# An antibody Fv against a DUF2513 domain-containing protein

The target is a DUF2513 domain-containing protein: MKLNEDCVRAVLLDVENEYQFGSFLHLKDFEESQSSKFSKEEIEYTIIRLEEAGFIIATIDWVNARPFYVSVGSLTWKGHEFLDNVRDSKVWSETKVVASKVGSVSLSMLATIASSVITKSLGLN

The starting antibody Fv has these heavy and light variable domains: VH: EVQLVQSGAEVKKPGSSVKVSCKASGGSFSSSIISWVRQAPGQGLEWMGVINLEEDLINYAQKFQGRVTITADESTSTAYMELSSLRSEDTAVYYCARELLETPDRGFQYWGQGTLVTVSS VL: NFMLTQPHSVSESPGKTVTISCTRSSGDIINHAVQWYQQRPGSAPTTVIYEFKKRPSGVPDRFSGSIDSSSNSASLTISGLKTEDEADYYCQSKWDGSPTAVFGGGTKLTVL

Structure prediction before any mutation:
Amino acid sequence: MKLNEDCVRAVLLDVENEYQFGSFLHLKDFEESQSSKFSKEEIEYTIIRLEEAGFIIATIDWVNARPFYVSVGSLTWKGHEFLDNVRDSKVWSETKVVASKVGSVSLSMLATIASSVITKSLGLN
Amino acid sequence: EVQLVQSGAEVKKPGSSVKVSCKASGGSFSSSIISWVRQAPGQGLEWMGVINLEEDLINYAQKFQGRVTITADESTSTAYMELSSLRSEDTAVYYCARELLETPDRGFQYWGQGTLVTVSS
Amino acid sequence: NFMLTQPHSVSESPGKTVTISCTRSSGDIINHAVQWYQQRPGSAPTTVIYEFKKRPSGVPDRFSGSIDSSSNSASLTISGLKTEDEADYYCQSKWDGSPTAVFGGGTKLTVL
Repeated sequence: MKLNEDCVRAVLLDVENEYQFGSFLHLKDFEESQSSKFSKEEIEYTIIRLEEAGFIIATIDWVNARPFYVSVGSLTWKGHEFLDNVRDSKVWSETKVVASKVGSVSLSMLATIASSVITKSLGLN
Repeated sequence: EVQLVQSGAEVKKPGSSVKVSCKASGGSFSSSIISWVRQAPGQGLEWMGVINLEEDLINYAQKFQGRVTITADESTSTAYMELSSLRSEDTAVYYCARELLETPDRGFQYWGQGTLVTVSS
Repeated sequence: NFMLTQPHSVSESPGKTVTISCTRSSGDIINHAVQWYQQRPGSAPTTVIYEFKKRPSGVPDRFSGSIDSSSNSASLTISGLKTEDEADYYCQSKWDGSPTAVFGGGTKLTVL
């Protein structure tokens, strides 16, 4: 399964917009906002990798190497920093154009490119 | 409102099997997480296993692995727990308990009334 | 696996406050939500606290939950004790990475 950068951004935006102290998000909350764009499996895979990468706080329960249940808390500091660079849809669109010239880039590199796009639009114009 | 109604009390001989039913109403059955919990006379609560109906995934407590089978019938909104090779130590009240997928961190919010299974020695 | 350890029994007078502890033997207690159930004789358990500190609708605010990370424990506190609070109380948590639920051994509360 491939990690979809658009799904990464969408999941992080949902977490930022919907997370409240004392509650959790579940797979159905992401499906309600995202199922027209991403499959259930794509959303699950994205959440798993984002937790592994330390972008979100999440609990994943496993049965027979399959996700039994997924519970998502907050963004981490690292998750916030990434999202701050890629939140704006125009910045994100331009970031993907630049990234496509190199082929495949990491999430860390996407954040760096997005930061450069933001800097260019703010300071030197 | 979510409700769980269980089958009636049973008396069983050692070595036999029992199958307890748990009929759910309210909420979506196909998006339920249903656990089975037992309580021997004068004892505490003991978790036996769980089914996630949406994912069709089942997990059993190690103690019951090989003796317990959890199933469900979506057409009747009914979950089942079957315990085989019964012993007198299996005399207990058996509960079904339900989590909702949208709130699974809230634990067992809905409980059936309990089914007494007596295994005569 | 891990265990949740509760005192076997506690007692206190009406109007007073009681605290029931629930200590996790391994893994950090804060990593998985702790629930508290009340069970009266002959009845199914009912939830009085979920997600460490939250009360379901209809549960009086004299029921409260807390966490102590240094002792790796959760606690149920019942203030203004009433005779109707006399019951068995169970804590419950889950194994990390698995949908395996674990109950504490239970605490019998006597209101004298």

The site centres on target strands carrying Asp61, Trp62, Val63 and the stretch from Arg66 to Tyr69. Beside them lie a loop with Phe24 and His26, and helices presenting Lys28, Asp29, Glu32, Lys40 and Glu44. At the start, heavy Ile33, Val50, Asn52 and Leu57 join light Pro99 around target Phe68. CDR-H3 reaches toward target His26, while CDR-L3 runs alongside Asp61 and Trp62.

Antibody residues are labelled heavy or light and numbered sequentially along each chain. Every structure and every effect on binding described here is computed rather than measured.

## CDR-H2 and CDR-L3 along the target strands

Step 1 puts leucine in place of heavy Asn52 and alanine in place of heavy Leu57, and predicted binding is weaker than for the start. Both original CDR-H2 residues rest against target Phe68; the asparagine also hydrogen-bonds to its backbone, and the leucine contacts target Arg66. The variant cannot be placed confidently, so its contacts are unknown. Losing a polar amide or shortening a hydrophobic side chain could each be responsible.

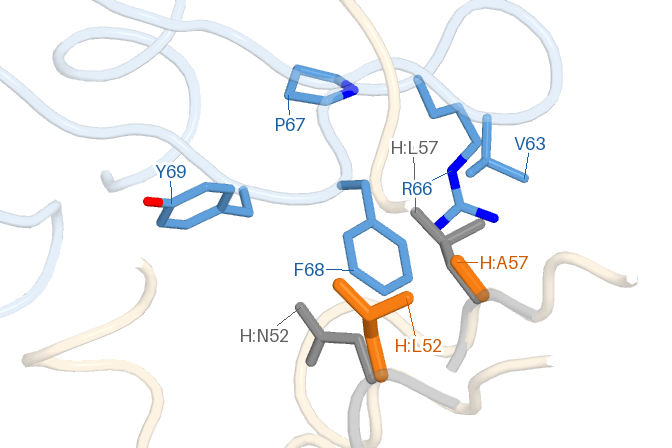
Leucine in place of heavy Asn52 and alanine in place of heavy Leu57 are overlaid on the earlier pose near target Arg66 and Phe68, with old side chains gray, new ones orange and target residues blue. In every panel, a dashed line is a polar contact in that particular model; the text goes by what most predictions agree on, which may be fewer bonds.

Step 2, again from the start, uses tyrosine in place of heavy Ser31 and valine in place of light Gly97. This variant is expected to be a weaker binder. The serine, in CDR-H1, only grazes target Lys28, while the glycine, in CDR-L3, makes a main-chain hydrogen bond with the backbone of target Trp62. Both mutations add bulk, but without a reliable model of the complex, this step cannot say which matters.

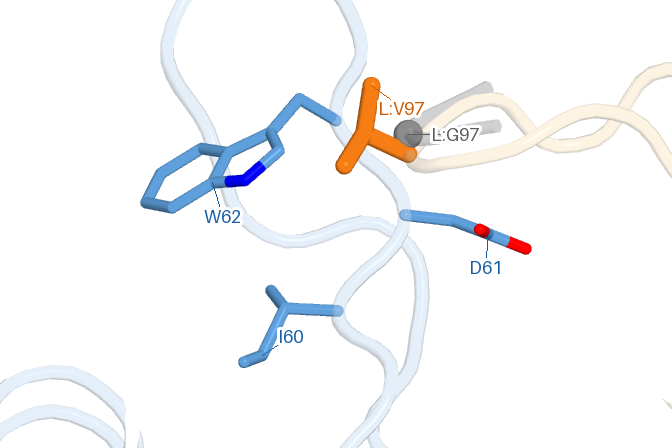
Valine in place of light Gly97 is shown beside target Ile60, Asp61 and Trp62.

With leucine in place of heavy Ile51 and glutamine in place of heavy Glu54, step 3 leaves predicted binding about the same. Either residue at heavy 51 has only marginal contact with target Phe68. Heavy Glu54 forms salt bridges with target Lys28 and Lys40 but also lies near Glu31; glutamine gives up both attraction and repulsion, and makes a backbone hydrogen bond to Lys40.

Elsewhere, heavy Leu101 gains packing and a hydrogen bond with target Tyr69, while heavy Pro104 comes off target His26 and light Pro99 off target Asp61. These changes may roughly cancel. The start remains the best design so far.

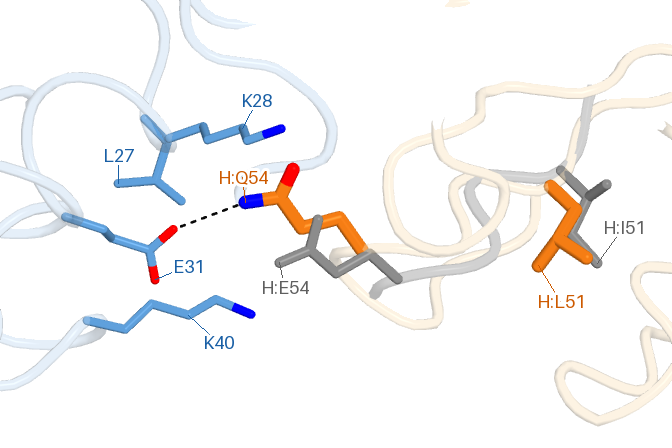
Glutamine in place of heavy Glu54 and leucine in place of heavy Ile51 appear with target Lys28, Glu31 and Lys40.

Step 4 tries tryptophan in place of heavy Glu55, and predicted binding weakens. The glutamate sits between opposite charges, pairing with target Lys40 while close to Glu44, and its backbone hydrogen-bonds to target Arg66. The tryptophan variant has no dependable pose. A large, neutral ring probably suits this spot poorly because it can form a salt bridge with neither neighbour.

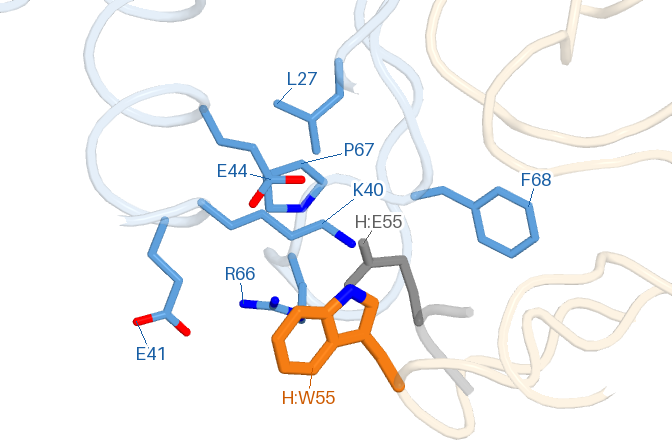
Tryptophan in place of heavy Glu55 is drawn with target Lys40, Glu44, Arg66 and Phe68.

Step 5 combines glutamine in place of heavy Glu55 with lysine in place of heavy Leu57, giving an expected weaker binder. Its placement is uncertain, but glutamine cannot keep the salt bridge to target Lys40, and lysine would bring positive charge to where leucine lies against target Arg66 and Phe68. Either could contribute.

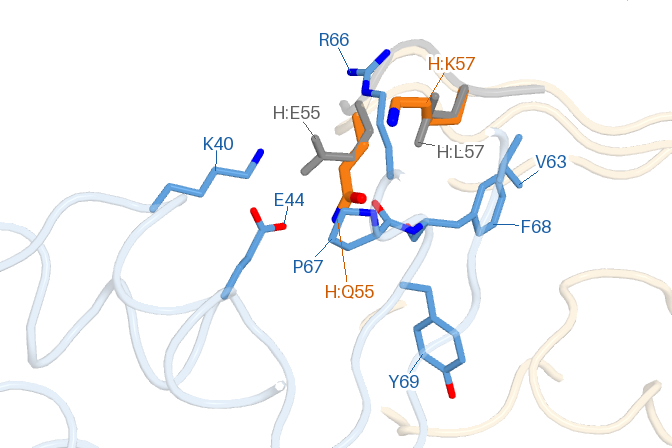
Glutamine in place of heavy Glu55 and lysine in place of heavy Leu57 are overlaid on the earlier pose near target Lys40, Glu44, Arg66 and Phe68.

In step 6, phenylalanine goes in place of both heavy Leu57 and heavy Asn59. Predicted binding is much weaker. The leucine covers target Arg66 and Phe68, and the asparagine sits against target Val63. No trustworthy arrangement emerges for the variant. The rigid rings may be too large for this stretch of CDR-H2, although their effects cannot be separated.

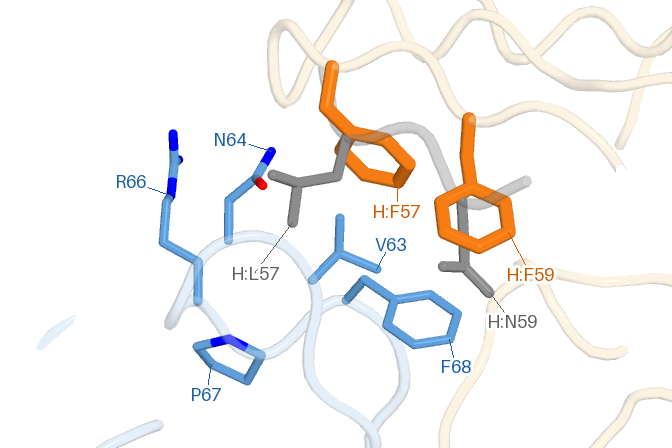
Phenylalanines in place of heavy Leu57 and Asn59 are shown with target Val63, Arg66 and Phe68.

Step 7 has glutamate in place of heavy Leu57 and lysine in place of light Gly97, and is expected to be a far weaker binder. One could imagine the glutamate pairing with target Arg66, but there is no reliable pose to support that. It would also replace a hydrophobic neighbour of target Phe68 with a charge, while the lysine adds a long side chain where the light backbone meets target Trp62. Heavy Leu57 looks worth keeping, though none of these steps changes it alone.

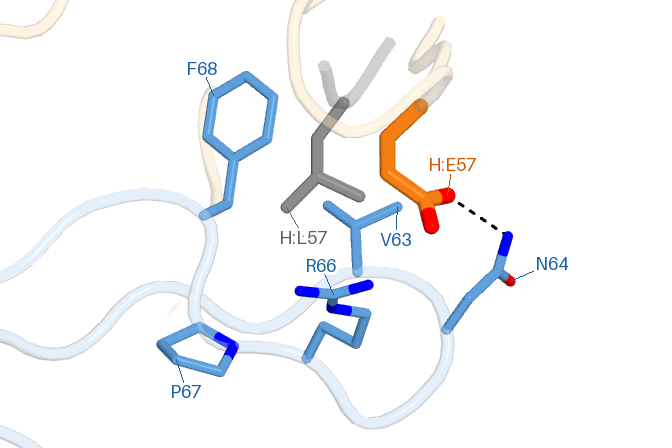
Glutamate in place of heavy Leu57 appears near target Val63, Arg66 and Phe68.

## CDR-H3 and the tip of CDR-L3

Step 8 brings arginine in place of heavy Thr103, alanine in place of light Gly97 and glycine in place of light Ser98. Together they weaken predicted binding. The threonine hardly reaches target His26, whereas light Gly97 and Ser98 use their backbones to hydrogen-bond with target Trp62 and Asp61, respectively. Moving the glycine could alter the loop's preferred shape, or the arginine could fit poorly; the modelled complex is too uncertain to decide.

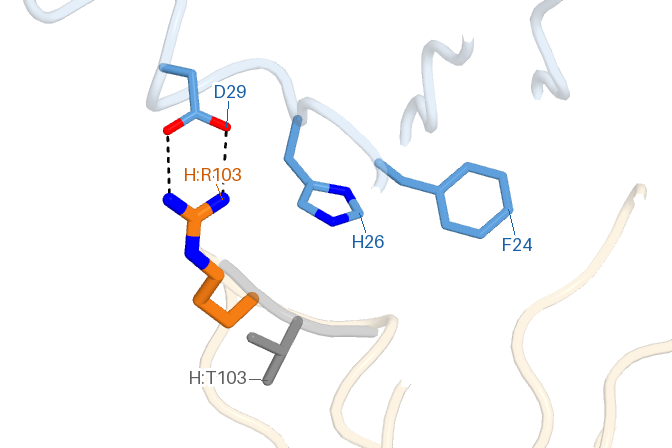
Arginine in place of heavy Thr103 is drawn with target Phe24, His26 and Asp29.

## CDR-H2 beside target Phe68, Lys40 and Glu44

Step 9, still from the start, puts tyrosine in place of heavy Asn52, and predicted binding becomes much weaker. Asparagine is compact enough to lie against target Phe68 while hydrogen-bonding to its backbone. The variant's contacts are unresolved, but tyrosine carries its polar group much farther out and is unlikely to reproduce that geometry. A need for a small polar side chain would also fit the leucine variant in step 1.

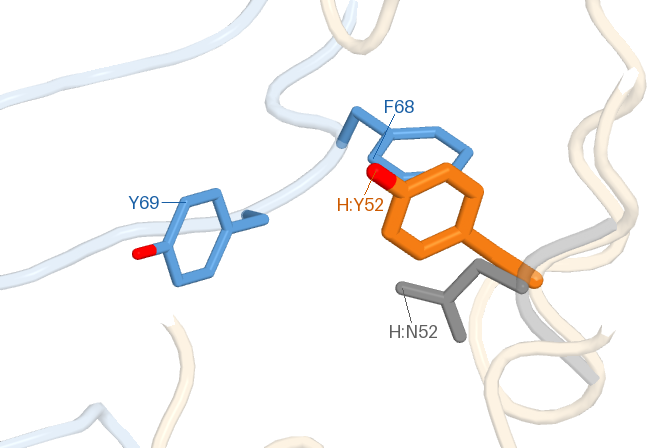
Tyrosine in place of heavy Asn52 is overlaid on the earlier pose beside target Phe68 and Tyr69.

Step 10 puts lysine in place of heavy Glu55, and predicted binding is stronger. Glutamate pairs with target Lys40 at the price of sitting near Glu44. Lysine takes Glu44 as its salt-bridge partner, hydrogen-bonds to the backbone of target Pro67 and lies against Phe68. Turning a repulsion into an attraction while adding packing probably explains the gain, and since the mutation is made alone, the credit is its own. This becomes the best design so far.

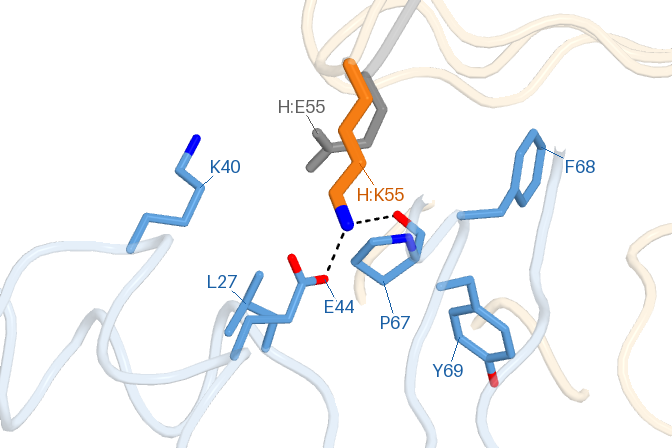
Lysine in place of heavy Glu55 is shown with target Lys40, Glu44, Pro67 and Phe68.

## CDR-H3 and CDR-L2 around target His26

Step 11 adds lysine in place of heavy Pro104 and arginine in place of light Glu51. The result is expected to be a stronger binder, and both mutations carry forward. The proline rests on target His26 and Tyr69, whereas the lysine reaches the helix, with packing and salt bridges to target Asp29 and Glu32. In CDR-L2, the glutamate only brushes target Gly22 and Phe24; the arginine hydrogen-bonds to the Phe24 backbone and contacts His26.

Heavy Glu99 also gains packing and a hydrogen bond with target Tyr69, and the backbone of heavy Glu102 bonds to target Lys28, while light Lys54 loses its bond to target Gly22. Matching the acidic helix with a positive charge is an appealing explanation, but neither mutation is isolated.

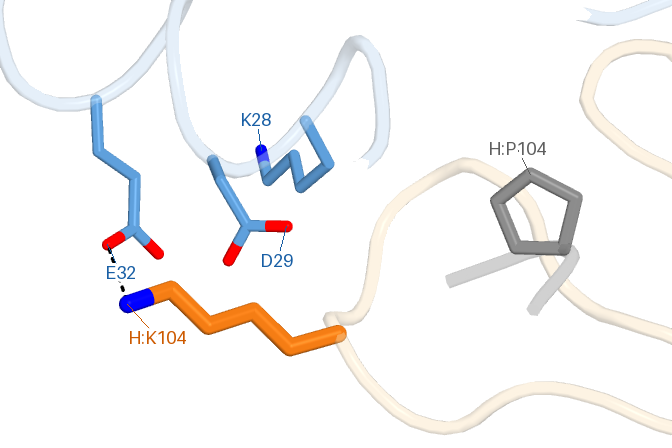
Lysine in place of heavy Pro104 appears near target Lys28, Asp29 and Glu32, with the old binder overlaid on the new pose.

Step 12 restores glutamate in place of light Arg51, with histidine in place of light Asp96 and isoleucine in place of light Thr100. Predicted binding strengthens again, making this the best design so far. The arginine's backbone bond goes, but glutamate now lies against target Phe24 and His26 and hydrogen-bonds to the histidine. Heavy Lys104 loses packing with target Asp29 while keeping the salt bridge, and light Ile67 comes off target Gly22.

In CDR-L3, light 96 only skims target Thr59 before and after, and light 100 has no consistent target contact. The contacts do not settle which mutation helps, though the arginine is evidently dispensable in this combination.

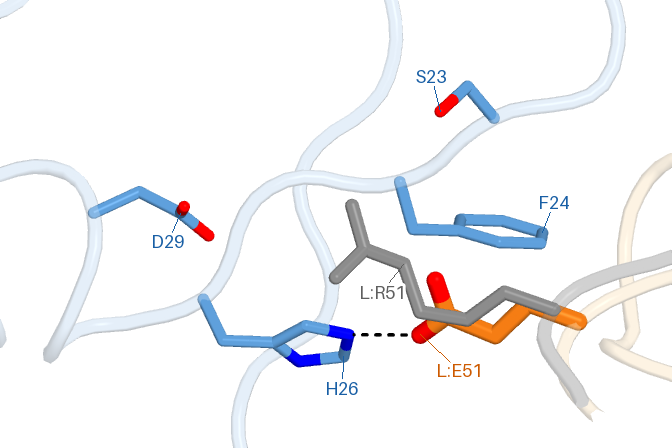
Glutamate in place of light Arg51 is drawn with target Ser23, Phe24, His26 and Asp29.

## The heavy chain around target Phe68 and Tyr69

With threonine in place of heavy Val50 and lysine in place of heavy Arg106, step 13 is expected to give a much weaker binder. The valine touches target Phe68, and the arginine lies against target His26 while hydrogen-bonding to Tyr69. Neither replacement holds a steady contact. Heavy Ile33 also loses its packing with target Phe68, heavy Lys55 its packing with target Pro67, and heavy Glu102 its bond to target Lys28.

Both mutations look conservative, yet threonine brings a hydroxyl into a hydrophobic cluster, and lysine lacks arginine's flat guanidinium group. Either might unsettle the surrounding interface, and neither is kept.

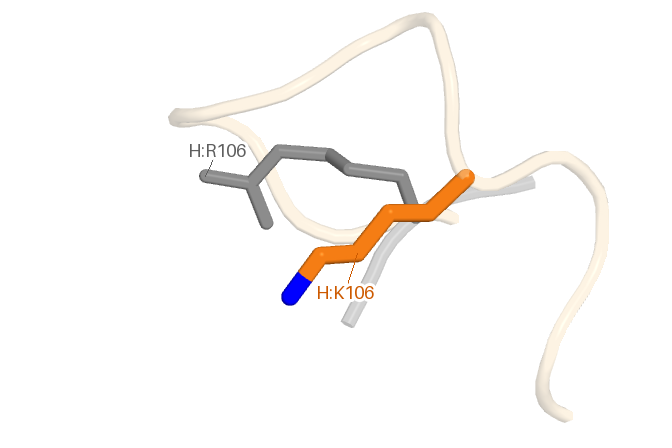
Lysine in place of heavy Arg106 is shown with the old binder overlaid on the new pose and no target residue near enough to draw.

Step 14 puts glutamate in place of heavy Lys55, threonine in place of heavy Ile58 and isoleucine in place of heavy Glu99. Predicted binding is weaker, so the step 12 design stands. Heavy Glu55 forms salt bridges with target Lys40 and Arg66 but gives up the lysine's contacts with Glu44, Pro67 and Phe68. Heavy 58 stays at the fringe of target Val63, and heavy Ile99 scarcely reaches target Tyr69, losing the glutamate's hydrogen bond.

Hydrogen bonds from heavy Glu102, heavy Arg106 and light Glu51 also disappear. New packing by heavy Leu57 and Leu101, and a salt bridge from heavy Glu54 to target Lys28, apparently do not compensate. The outcome agrees with step 10, though the losses at Tyr69 may matter too.

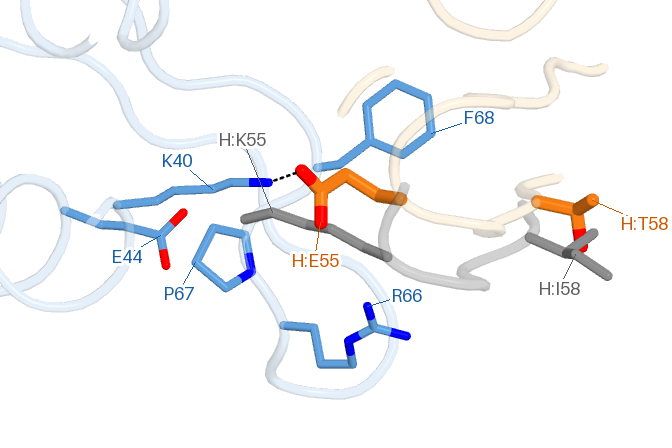
Glutamate in place of heavy Lys55 and threonine in place of heavy Ile58 appear with target Lys40, Glu44, Arg66 and Phe68.

## CDR-L3 beside target Trp62

Step 15 tries valine in place of light Gly97 on its own, and predicted binding is essentially unchanged. The main-chain hydrogen bond with target Trp62 survives, and valine adds contact with target Ile60 without a clear benefit, so it is not carried forward. Glycine is therefore not required here. That casts suspicion on heavy Tyr31 in step 2, although the two steps start from different designs.

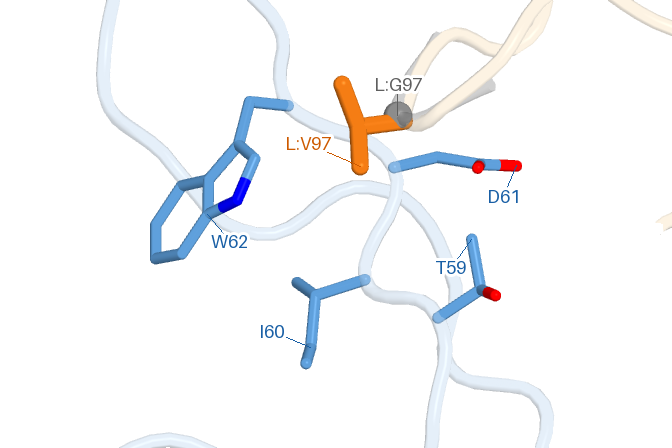
Valine in place of light Gly97 is drawn beside target Thr59, Ile60, Asp61 and Trp62.

## The whole interface

The best design overall comes from step 12: VH: EVQLVQSGAEVKKPGSSVKVSCKASGGSFSSSIISWVRQAPGQGLEWMGVINLEKDLINYAQKFQGRVTITADESTSTAYMELSSLRSEDTAVYYCARELLETKDRGFQYWGQGTLVTVSS VL: NFMLTQPHSVSESPGKTVTISCTRSSGDIINHAVQWYQQRPGSAPTTVIYEFKKRPSGVPDRFSGSIDSSSNSASLTISGLKTEDEADYYCQSKWHGSPIAVFGGGTKLTVL

It differs from the start by heavy Lys55, heavy Lys104, light His96 and light Ile100, and is expected to be a much stronger binder. Its interface is modelled with confidence.

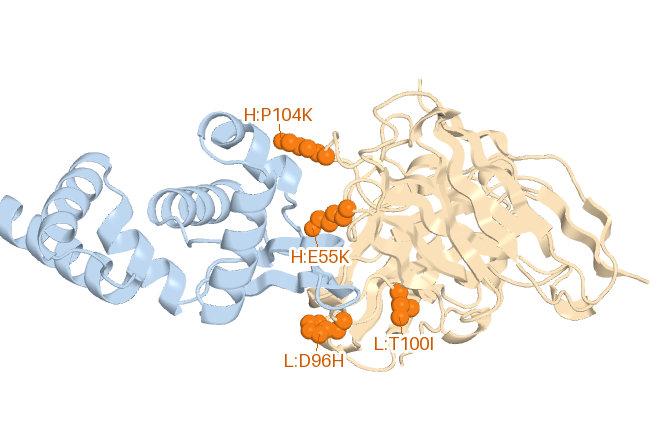
The whole final complex shows the target in pale blue and the binder in pale orange, with side chains that differ from the start as orange spheres.

The predictions favor moderately sized hydrophobic side chains around target Phe68, supplied by heavy Ile33, Val50 and Leu57 and light Pro99, with the small amide of heavy Asn52 bonding to the target backbone. Toward the helices they favor matched charges. The clearest case is lysine at heavy 55 facing target Glu44; lysine at heavy 104 facing target Asp29 and Glu32 is supported only in combination.

Around target His26 and Tyr69, the favored design offers hydrogen-bonding side chains at heavy Glu99, heavy Arg106 and light Glu51. Light Ala33 and Phe52 cover target Phe24, and light Lys94 pairs with target Asp61. Light 97 and 98 contribute through their backbones, with either glycine or valine acceptable at 97.

The predictions argue most directly against large aromatics at heavy 52 and 55. Combined mutations also advise caution about shrinking, enlarging or charging heavy Leu57, making heavy Val50 polar, or removing the hydrogen bonds to target Tyr69, even through a swap as mild as lysine in place of arginine.